Q: The target is D,D-heptose 1,7-bisphosphate phosphatase from Clostridia.

Target sequence: MQKAVFLDRDGVINDNKMPVNKPEDFIFFPWTFEAIKMLNNAGYPVFVVTNQGGIEMGHLTHEDLKNIHDQMLADFHRQNIFICDIAYCPHFQSKCECRKPAPGMLFKLAKKHHIDLKASYMVGDREVDMDAGRRAGCKTIKIGKPCKNADYTAKNLLDAAKIIISAS

Starting minibinder: DPDLDRLASAATELFFLVRRDGPDSPAARRQARRAFRAFRRAYRRLGPAAERQLRVILFYFEVHASPELARELRRAL

Modelled complex:
Amino acid sequence: MQKAVFLDRDGVINDNKMPVNKPEDFIFFPWTFEAIKMLNNAGYPVFVVTNQGGIEMGHLTHEDLKNIHDQMLADFHRQNIFICDIAYCPHFQSKCECRKPAPGMLFKLAKKHHIDLKASYMVGDREVDMDAGRRAGCKTIKIGKPCKNADYTAKNLLDAAKIIISAS
Amino acid sequence: DPDLDRLASAATELFFLVRRDGPDSPAARRQARRAFRAFRRAYRRLGPAAERQLRVILFYFEVHASPELARELRRAL
């Protein structure tokens, strides 16, 4: 079974100072391309797992989110960088199994793609990301301040990529 | 690297064609053959030096476009 890296989107891949409801709102961090390229080059498929409760709240549609992600993927492909799949949760207050801290998006991707979650990493900037990763059985890396369910702490995604590669 | 760039471009085009038309459409099938040639060129020249990166691209193809193409390319590794 394949080991992988699961990334939160907002605050990890892209700047999250403002809501991302249109492609032009999506601003990559300066280290994002190098970080994901390092992971790809080391043989890690990369997946995205993202809470997108703005859909339930009416701030964007499923089609808007598709347009955002199509542009993100196109930008990555121009740099020879691959995101293998994206799972999102459109819920905010509705009961669901997918919204982090629930592990449902990780289980869905792992079942679909035959991923060994125990050998995989979840990287996020919020406590809910660490909780979702821990519940799924992943190793966890927190960007920013440490938290209880983080196995590692990193300054940014590039630092997280270096930790992952060193632990391999 | 120009060969990896060509491969990435071919993979990108195949991804969007499959999403638009399905994997069995004539356009997607033509692009799969182009992606196959680009992969073989990259592997022939770079092989061991880029093996890990090429394996991620194979996984990407299997996930998004063509399990059959991924199997054929994997045999070449």
């Amino acid at each position: 079974m394949q080991k992988a890296v699961f990334l939160d989107r907002d605050g990890v891949i892209n700047d999250n100072k403002m809501p991302v409801n249109k492609p032009e709102d999506f601003i990559f961090f300066p280290w994002t391309f190098e970080a994901i390229k390092m992971l790809n080059n080391a043989g890690y498929p990369v997946f995205v797992v993202t809470n997108q409760g703005g859909i339930e709240m009416g701030h964007l549609t499923h089609e808007d989110l598709k347009n955002i992600h199509d542009q993100m993927l196109a930008d990555f492909h121009r740099q020879n960088i691959f995101i293998c799949d994206i799972a999102y949760c459109p819920h905010f207050q509705s009961k669901c199994e997918c919204r982090k801290p629930a592990p449902g998006m990780l289980f869905k991707l792992a079942k679909k793609h035959h991923i060994d979650l125990k050998a995989s990493y979840m990287v996020g900037d919020r406590e809910v990301d660490m909780d979702a990763g821990r519940r799924a059985g992943c190793k966890t890396i927190k960007i920013g301040k440490p938290c209880k369910n983080a196995d590692y702490t990193a300054k940014n995604l590039l630092d997280a990529a270096k930790i992952i590669i060193s632990a391999s | 690297d120009p060969d990896l760039d060509r491969l990435a471009s071919a993979a990108t085009e195949l991804f969007f064609l499959v999403r638009r038309d399905g994997p069995d459409s004539p356009a997607a099938r033509r692009q799969a053959r182009r992606a196959f040639r680009a992969f073989r060129r990259a592997y022939r020249r770079l092989g061991p030096a880029a093996e890990r990166q090429l394996r991620v691209i194979l996984f990407y193809f299997e996930v998004h476009a063509s399990p059959e193409l991924a199997r054929e390319l994997r045999r070449a590794l």

A: All structures and outcomes here are predictions from modeled complexes of target and binder, not measurements.

Q: The first step is Val56Ile, in the binder's third helix. How does it fare?

A: It ranks lower than the starting design. Val56 rests against the target's Asn40, Gly43 and Pro45, whereas with isoleucine the binder cannot be placed reliably. Isoleucine is only one carbon larger, which suggests little spare room here. The edit is dropped.

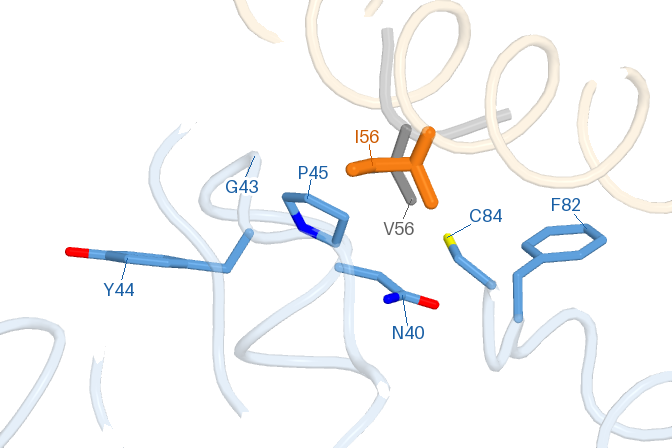
Val56Ile near the target's Asn40, Gly43 and Pro45, with the old side chain gray, the new one orange and target residues blue. These views use one predicted model apiece and draw its polar contacts as dashes; the text goes by what most predictions agree on, which may be fewer bonds.

Q: What about Ala8Lys + Arg19Thr, both in the first helix?

A: The pair ranks lower and is set aside. Lys8 keeps alanine's contact with the target's Asn80 and reaches Phe82, while the binder's Thr12 gains a hydrogen bond to Asn80. Thr19, however, loses steady contact with the target. That relieves arginine's closeness to the like-charged Lys66 but gives up its salt bridge to Asp70. The lost bridge may be the cost, though the two edits cannot be separated.

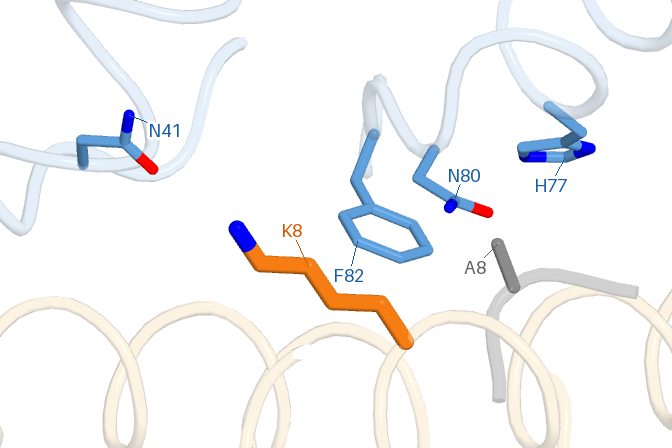
Ala8Lys beside the target's Asn41, His77, Asn80 and Phe82.

Q: How does the starting design take Phe59Arg, in the third helix?

A: It ranks far lower, so phenylalanine stays. Phe59 lies against the target's Gln2, Pro45 and Cys84, and with arginine the predicted binding position is uncertain. In this design, a flexible, charged side chain apparently cannot make up for the ring's nonpolar contact.

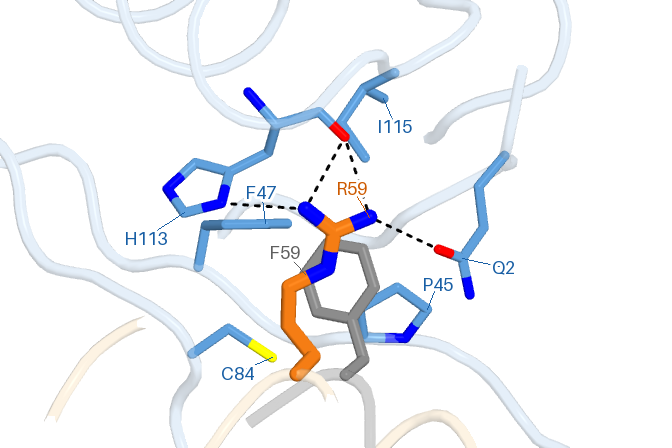
Phe59Arg with the target's Gln2, Pro45, Cys84 and His113.

Q: And Asp5His + Phe59Tyr?

A: Together they rank lower, and neither is kept. In the first helix, Asp5 only grazes the target's Asn80, while His5 forms a hydrogen bond with it. Tyr59 retains Gln2, Pro45 and Cys84 and adds His113. These gains do not explain the decline, and either edit could be responsible.

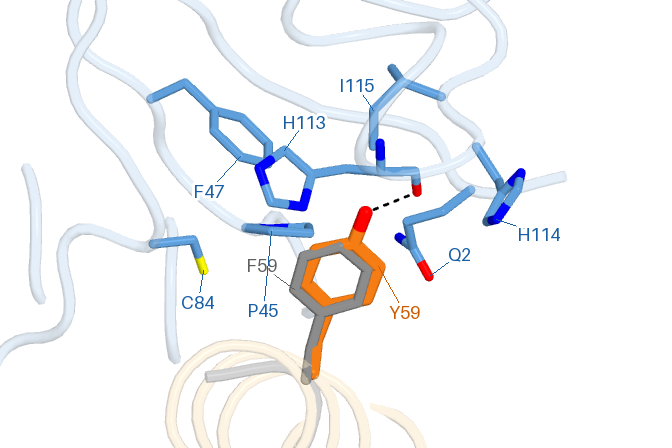
Phe59Tyr among the target's Gln2, Pro45, Cys84 and His113.

Q: What comes of Ala8Gly + Tyr60Lys?

A: This step ranks far lower and is discarded. Ala8 touches the target's Asn80, and Tyr60, in the third helix, hydrogen-bonds to His77 while lying against Phe82, Ile83 and Cys84. After the edits, no dependable arrangement of the complex emerges. Glycine tends to loosen helices and lysine lacks tyrosine's flat ring, so both may contribute.

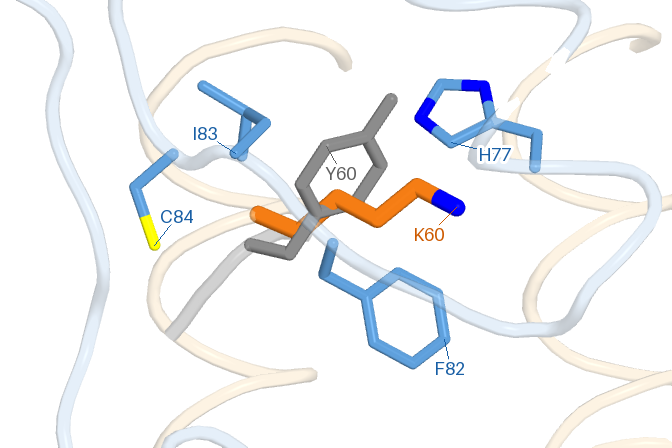
Tyr60Lys next to the target's His77, Phe82, Ile83 and Cys84.

Q: Where does Asp5Gly + Leu73Asn land?

A: It ranks higher and becomes the best design so far. Gly5 gives up aspartate's faint touch on the target's Asn80. The binder's position 73, in its fourth helix, has no lasting contact before or after. Elsewhere, the binder's Ala11 now meets the target's Phe82, and its Val56 meets Tyr44. The benefit may be an indirect change in how the helices settle, and neither edit can be credited alone.

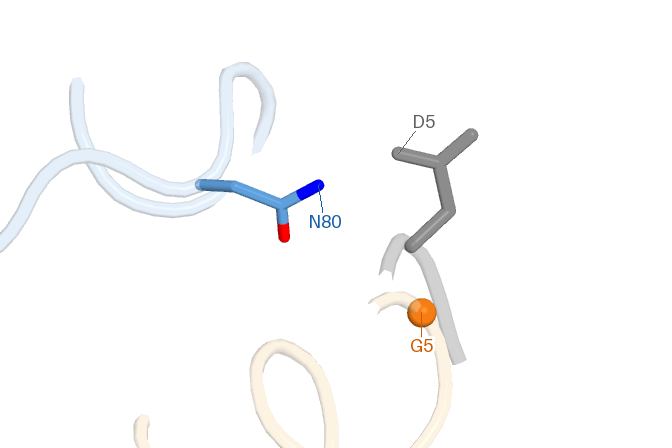
Asp5Gly near the target's Asn80.

Q: With those two carried forward, what does Ala8Tyr do?

A: The design ranks higher again, making this the best design so far. Alanine reaches only the target's Asn80, while tyrosine lies against both Asn80 and Phe82. A broad aromatic ring plausibly covers this loop better than a methyl group, and it gives the exposed phenylalanine a compatible partner.

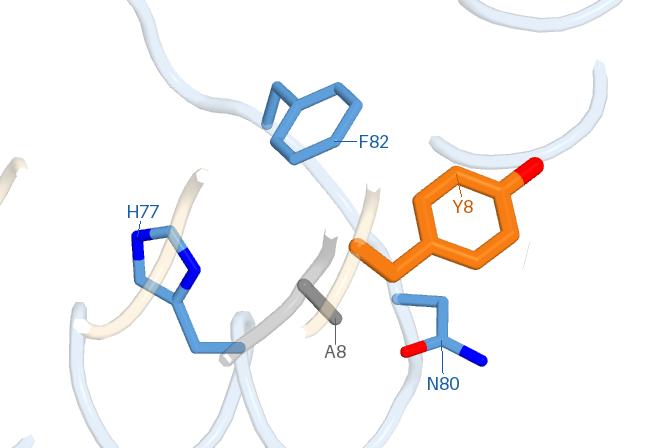
Ala8Tyr beside the target's His77, Asn80 and Phe82.

Q: How does Val56Ile fare on this background?

A: It ranks far lower, so valine remains. Val56 now touches the target's Asn40, Gly43 and Tyr44. Ile56 keeps these and adds Pro45, but the binder's Gln53 loses contact with the target's Asn41. The extra bulk may nudge the helix away from the surface, which would fit the earlier result with isoleucine.

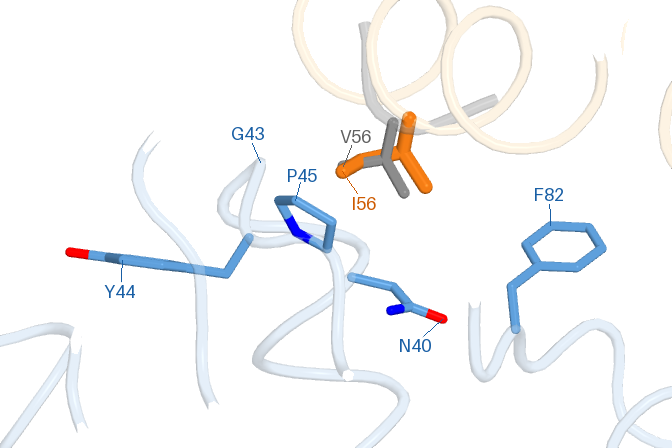
Val56Ile against the target's Asn40, Gly43, Tyr44 and Pro45.

Q: What about Leu46Arg, in the second helix?

A: The ranking is essentially unchanged, and the edit is not adopted. Neither leucine nor arginine stays in contact with the target here, which probably explains why such a large chemical change matters so little.

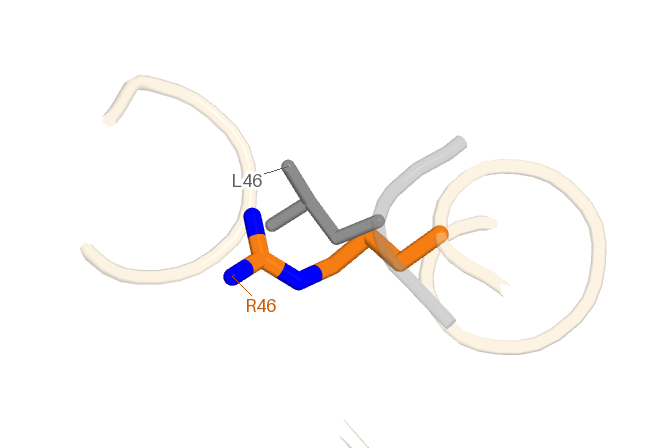
Leu46Arg, with no target residue close enough to be drawn.

Q: What happens with Tyr8Asn?

A: Asparagine ranks lower, and tyrosine is retained. Asn8 still touches the target's Asn80 and Phe82, but the binder's Thr12, a helical turn away, loses its hydrogen bond and packing with His77. The small polar side chain seems to support this stretch of helix less well than the ring.

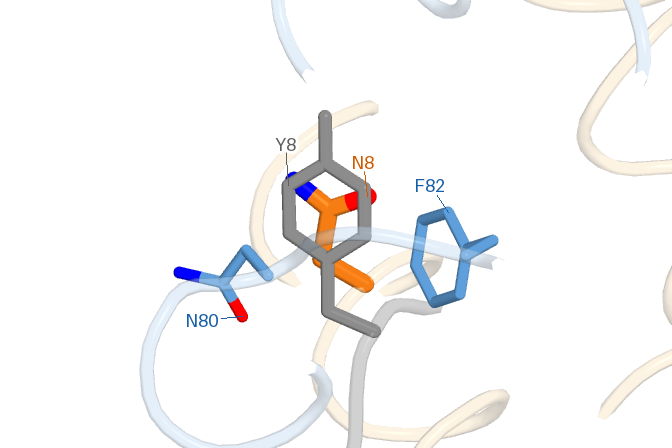
Tyr8Asn with the target's Asn80 and Phe82.

Q: And Tyr8Arg?

A: That one ranks far lower and is also dropped. Arg8 reaches the same Asn80 and Phe82, yet the binder's Thr12 loses its hydrogen bond to the target's His77, and its Ile57 parts from Phe82. Length alone evidently does not replace tyrosine; a rigid, uncharged ring probably keeps the neighboring contacts in place better.

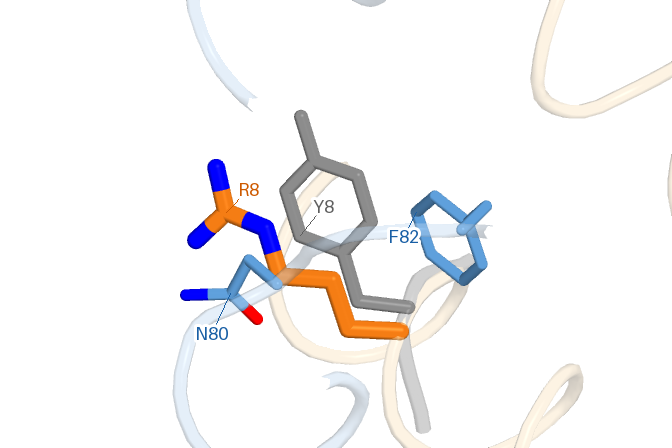
Tyr8Arg with the target's Asn80 and Phe82.

Q: What does Tyr60Lys do by itself?

A: It ranks far lower than the best design so far, which keeps Tyr60. The tyrosine hydrogen-bonds to the target's His77 and rests on His77, Phe82 and Cys84. With lysine, the binder has no convincing placement. This edit is therefore damaging even without Ala8Gly, likely because the largely nonpolar patch suits a ring better than a charged chain.

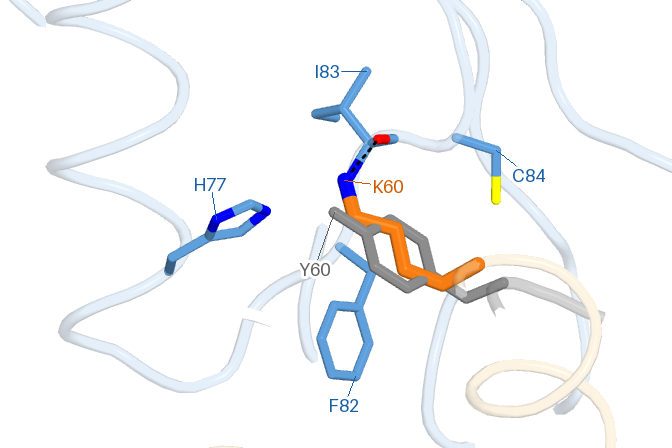
Tyr60Lys near the target's His77, Phe82, Ile83 and Cys84.

Q: How about Arg19Tyr + Phe59Met?

A: The combination ranks far lower and is not carried forward. Tyr19 still touches the target's Asp70 but cannot form arginine's salt bridge. Phe59 by now contacts Gln2, Pro45, Phe47, Cys84, His113 and Ile115, of which methionine keeps only Gln2, Pro45 and Phe47. The binder's Thr12 also loses its hydrogen bond to His77. With losses on both helices, the blame cannot be divided.

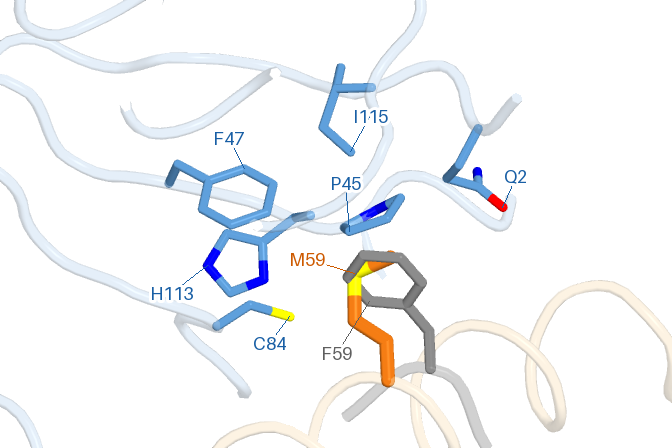
Phe59Met among the target's Gln2, Pro45, Phe47, Cys84, His113 and Ile115.

Q: What is the result of Ala11Glu, in the first helix?

A: It ranks lower, so alanine stays. Glu11 preserves the contact with the target's Phe82 and adds a hydrogen bond to His77. The binder's Phe15 also gains Ala74, and its His64 bonds to the backbone of Cys84. But the binder's Thr12 loses its hold on His77, so glutamate may simply displace a neighbor, while bringing a charge close to a nonpolar ring.

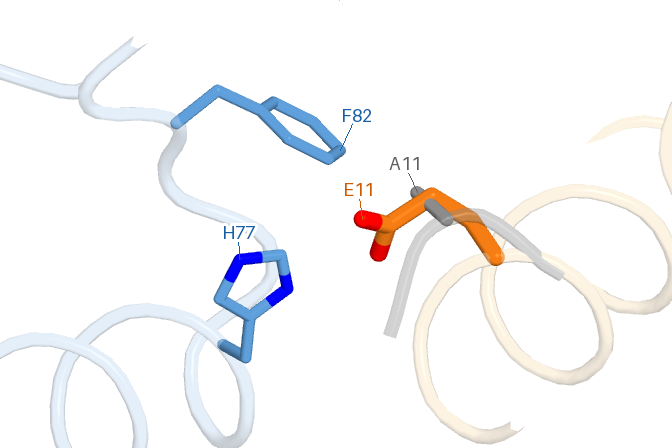
Ala11Glu beside the target's His77 and Phe82.

Q: What does Phe59Trp give?

A: Tryptophan ranks far lower and is left behind. It touches the same target residues as phenylalanine, from Gln2 and Pro45 to His113 and Ile115, so the contacts do not account for the drop. The wider double ring may fit awkwardly between them.

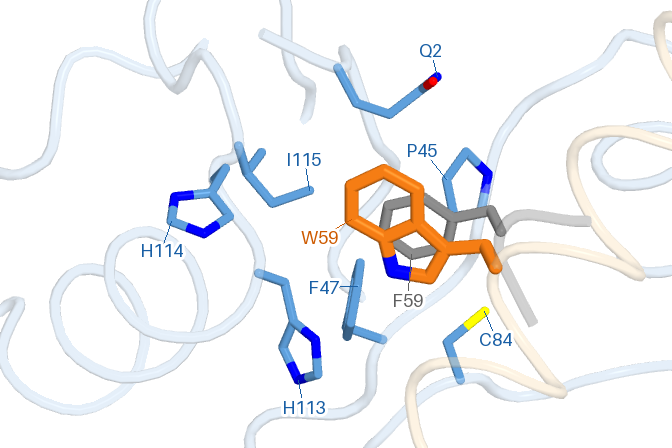
Phe59Trp with the target's Pro45, Phe47, Cys84 and His113.

Q: And Ala11Val?

A: Valine ranks lower, leaving the best design so far as it is. Both side chains touch the target's Phe82, so the contacts offer no explanation. Taken with the glutamate result, this hints that the position prefers something small, and alanine also favors a helix more than branched valine does.

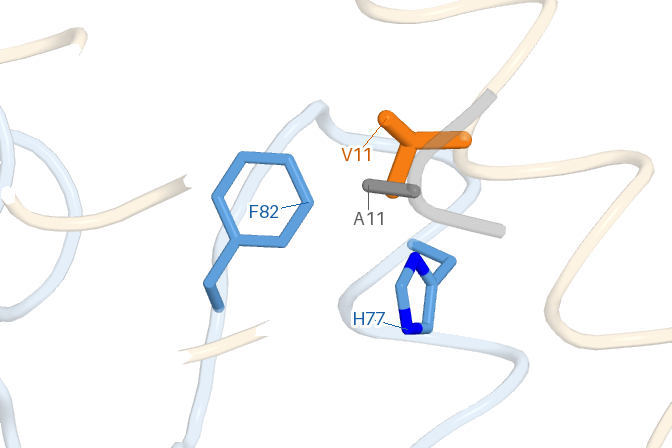
Ala11Val beside the target's His77 and Phe82.

Q: How does Phe59Arg fare in the design carrying Gly5, Tyr8 and Asn73?

A: It ranks far higher and becomes the best design so far. Arg59 leaves phenylalanine's site around the target's Pro45, Phe47 and Cys84, keeps His113, and both touches and hydrogen-bonds to His114. The whole binder shifts. Its Tyr8 now lies against the target's Asn40 and forms hydrogen bonds with that residue's backbone and with Asn41. In exchange, the binder's Ala11 leaves Phe82, its Phe15 leaves His77, and its Thr12 loses the hydrogen bond to His77.

The same edit ranked far lower in the starting design, so the background matters. Tyr8 may secure a position that alanine could not, although Gly5 and Asn73 also distinguish the two backgrounds.

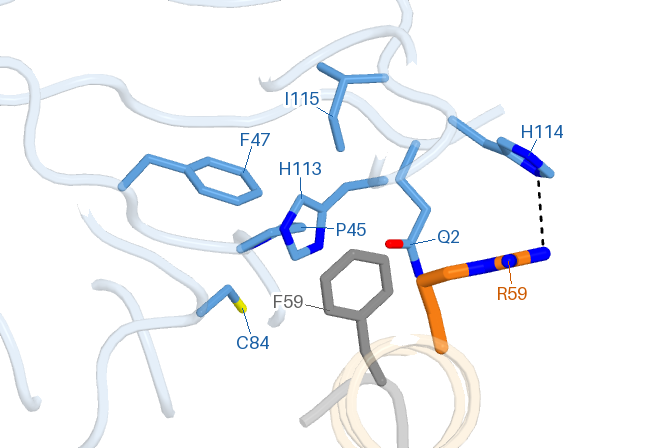
Phe59Arg with the target's Pro45, Phe47, Cys84, His113 and His114.

Q: From there, what about Tyr8Arg + Glu13Lys?

A: The pair ranks far lower and is rejected. Tyr8 bonds to the target's Asn40 and Asn41 and lies along Asn80, Ile81 and Phe82, while Glu13, also in the first helix, only brushes His77. With both replaced, the binder's position becomes uncertain. Losing tyrosine is the likelier cause, given the earlier Tyr8Arg result, but the charge reversal at 13 may contribute.

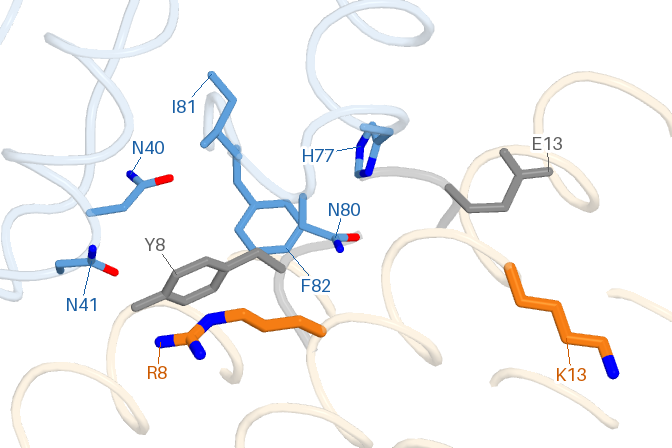
Tyr8Arg + Glu13Lys near the target's Asn40, Asn41, His77, Asn80 and Phe82.

Q: Which design is best overall?

A: The one with Asp5Gly + Ala8Tyr + Phe59Arg + Leu73Asn. It ranks far higher than the start, and its interface is predicted with confidence.

Final sequence: DPDLGRLYSAATELFFLVRRDGPDSPAARRQARRAFRAFRRAYRRLGPAAERQLRVILRYFEVHASPELARENRRAL

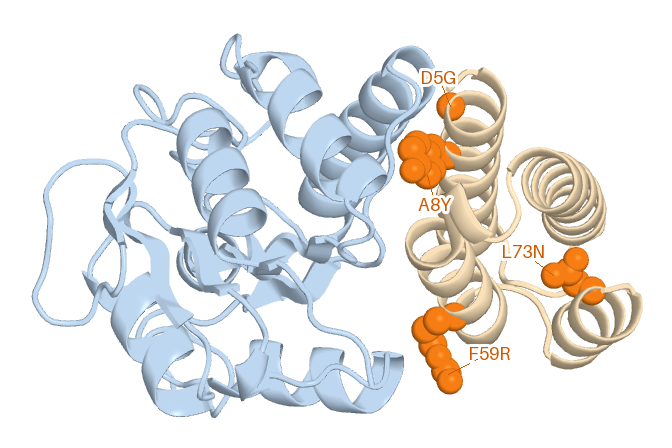
The final complex, with the target pale blue, the binder pale orange and side chains that differ from the start as orange spheres.

Q: What does this target want from a binder?

A: The predictions favor two helices gripping the region around the target's Phe82. On the binder's first helix, they favor tyrosine at 8, whose ring covers the loop from Asn80 to Phe82 and which also hydrogen-bonds with Asn40 and Asn41. Small alanine is preferred at 11. In the final model, the binder's Ser9 bonds to the target's His77, Thr12 to the backbone of Ile81, and Phe15 rests on Leu73, though none was varied. The binder's Arg19 forms a salt bridge with the target's Asp70 and looks worth keeping, but was only replaced alongside other edits.

On the third helix, the predictions favor compact valine at 56, against the target's Gly43 and Pro45, and aromatic tyrosine at 60, against Phe82 and Cys84. Position 59 depends on context: phenylalanine suits the original placement, while arginine, reaching the target's His113 and His114, is favored once Gly5, Tyr8 and Asn73 are present.

They argue against extra bulk at 11 and 56, tryptophan at 59, lysine at 60, and asparagine or arginine at 8. Added contacts alone are a poor guide, since several edits gain them and still rank lower.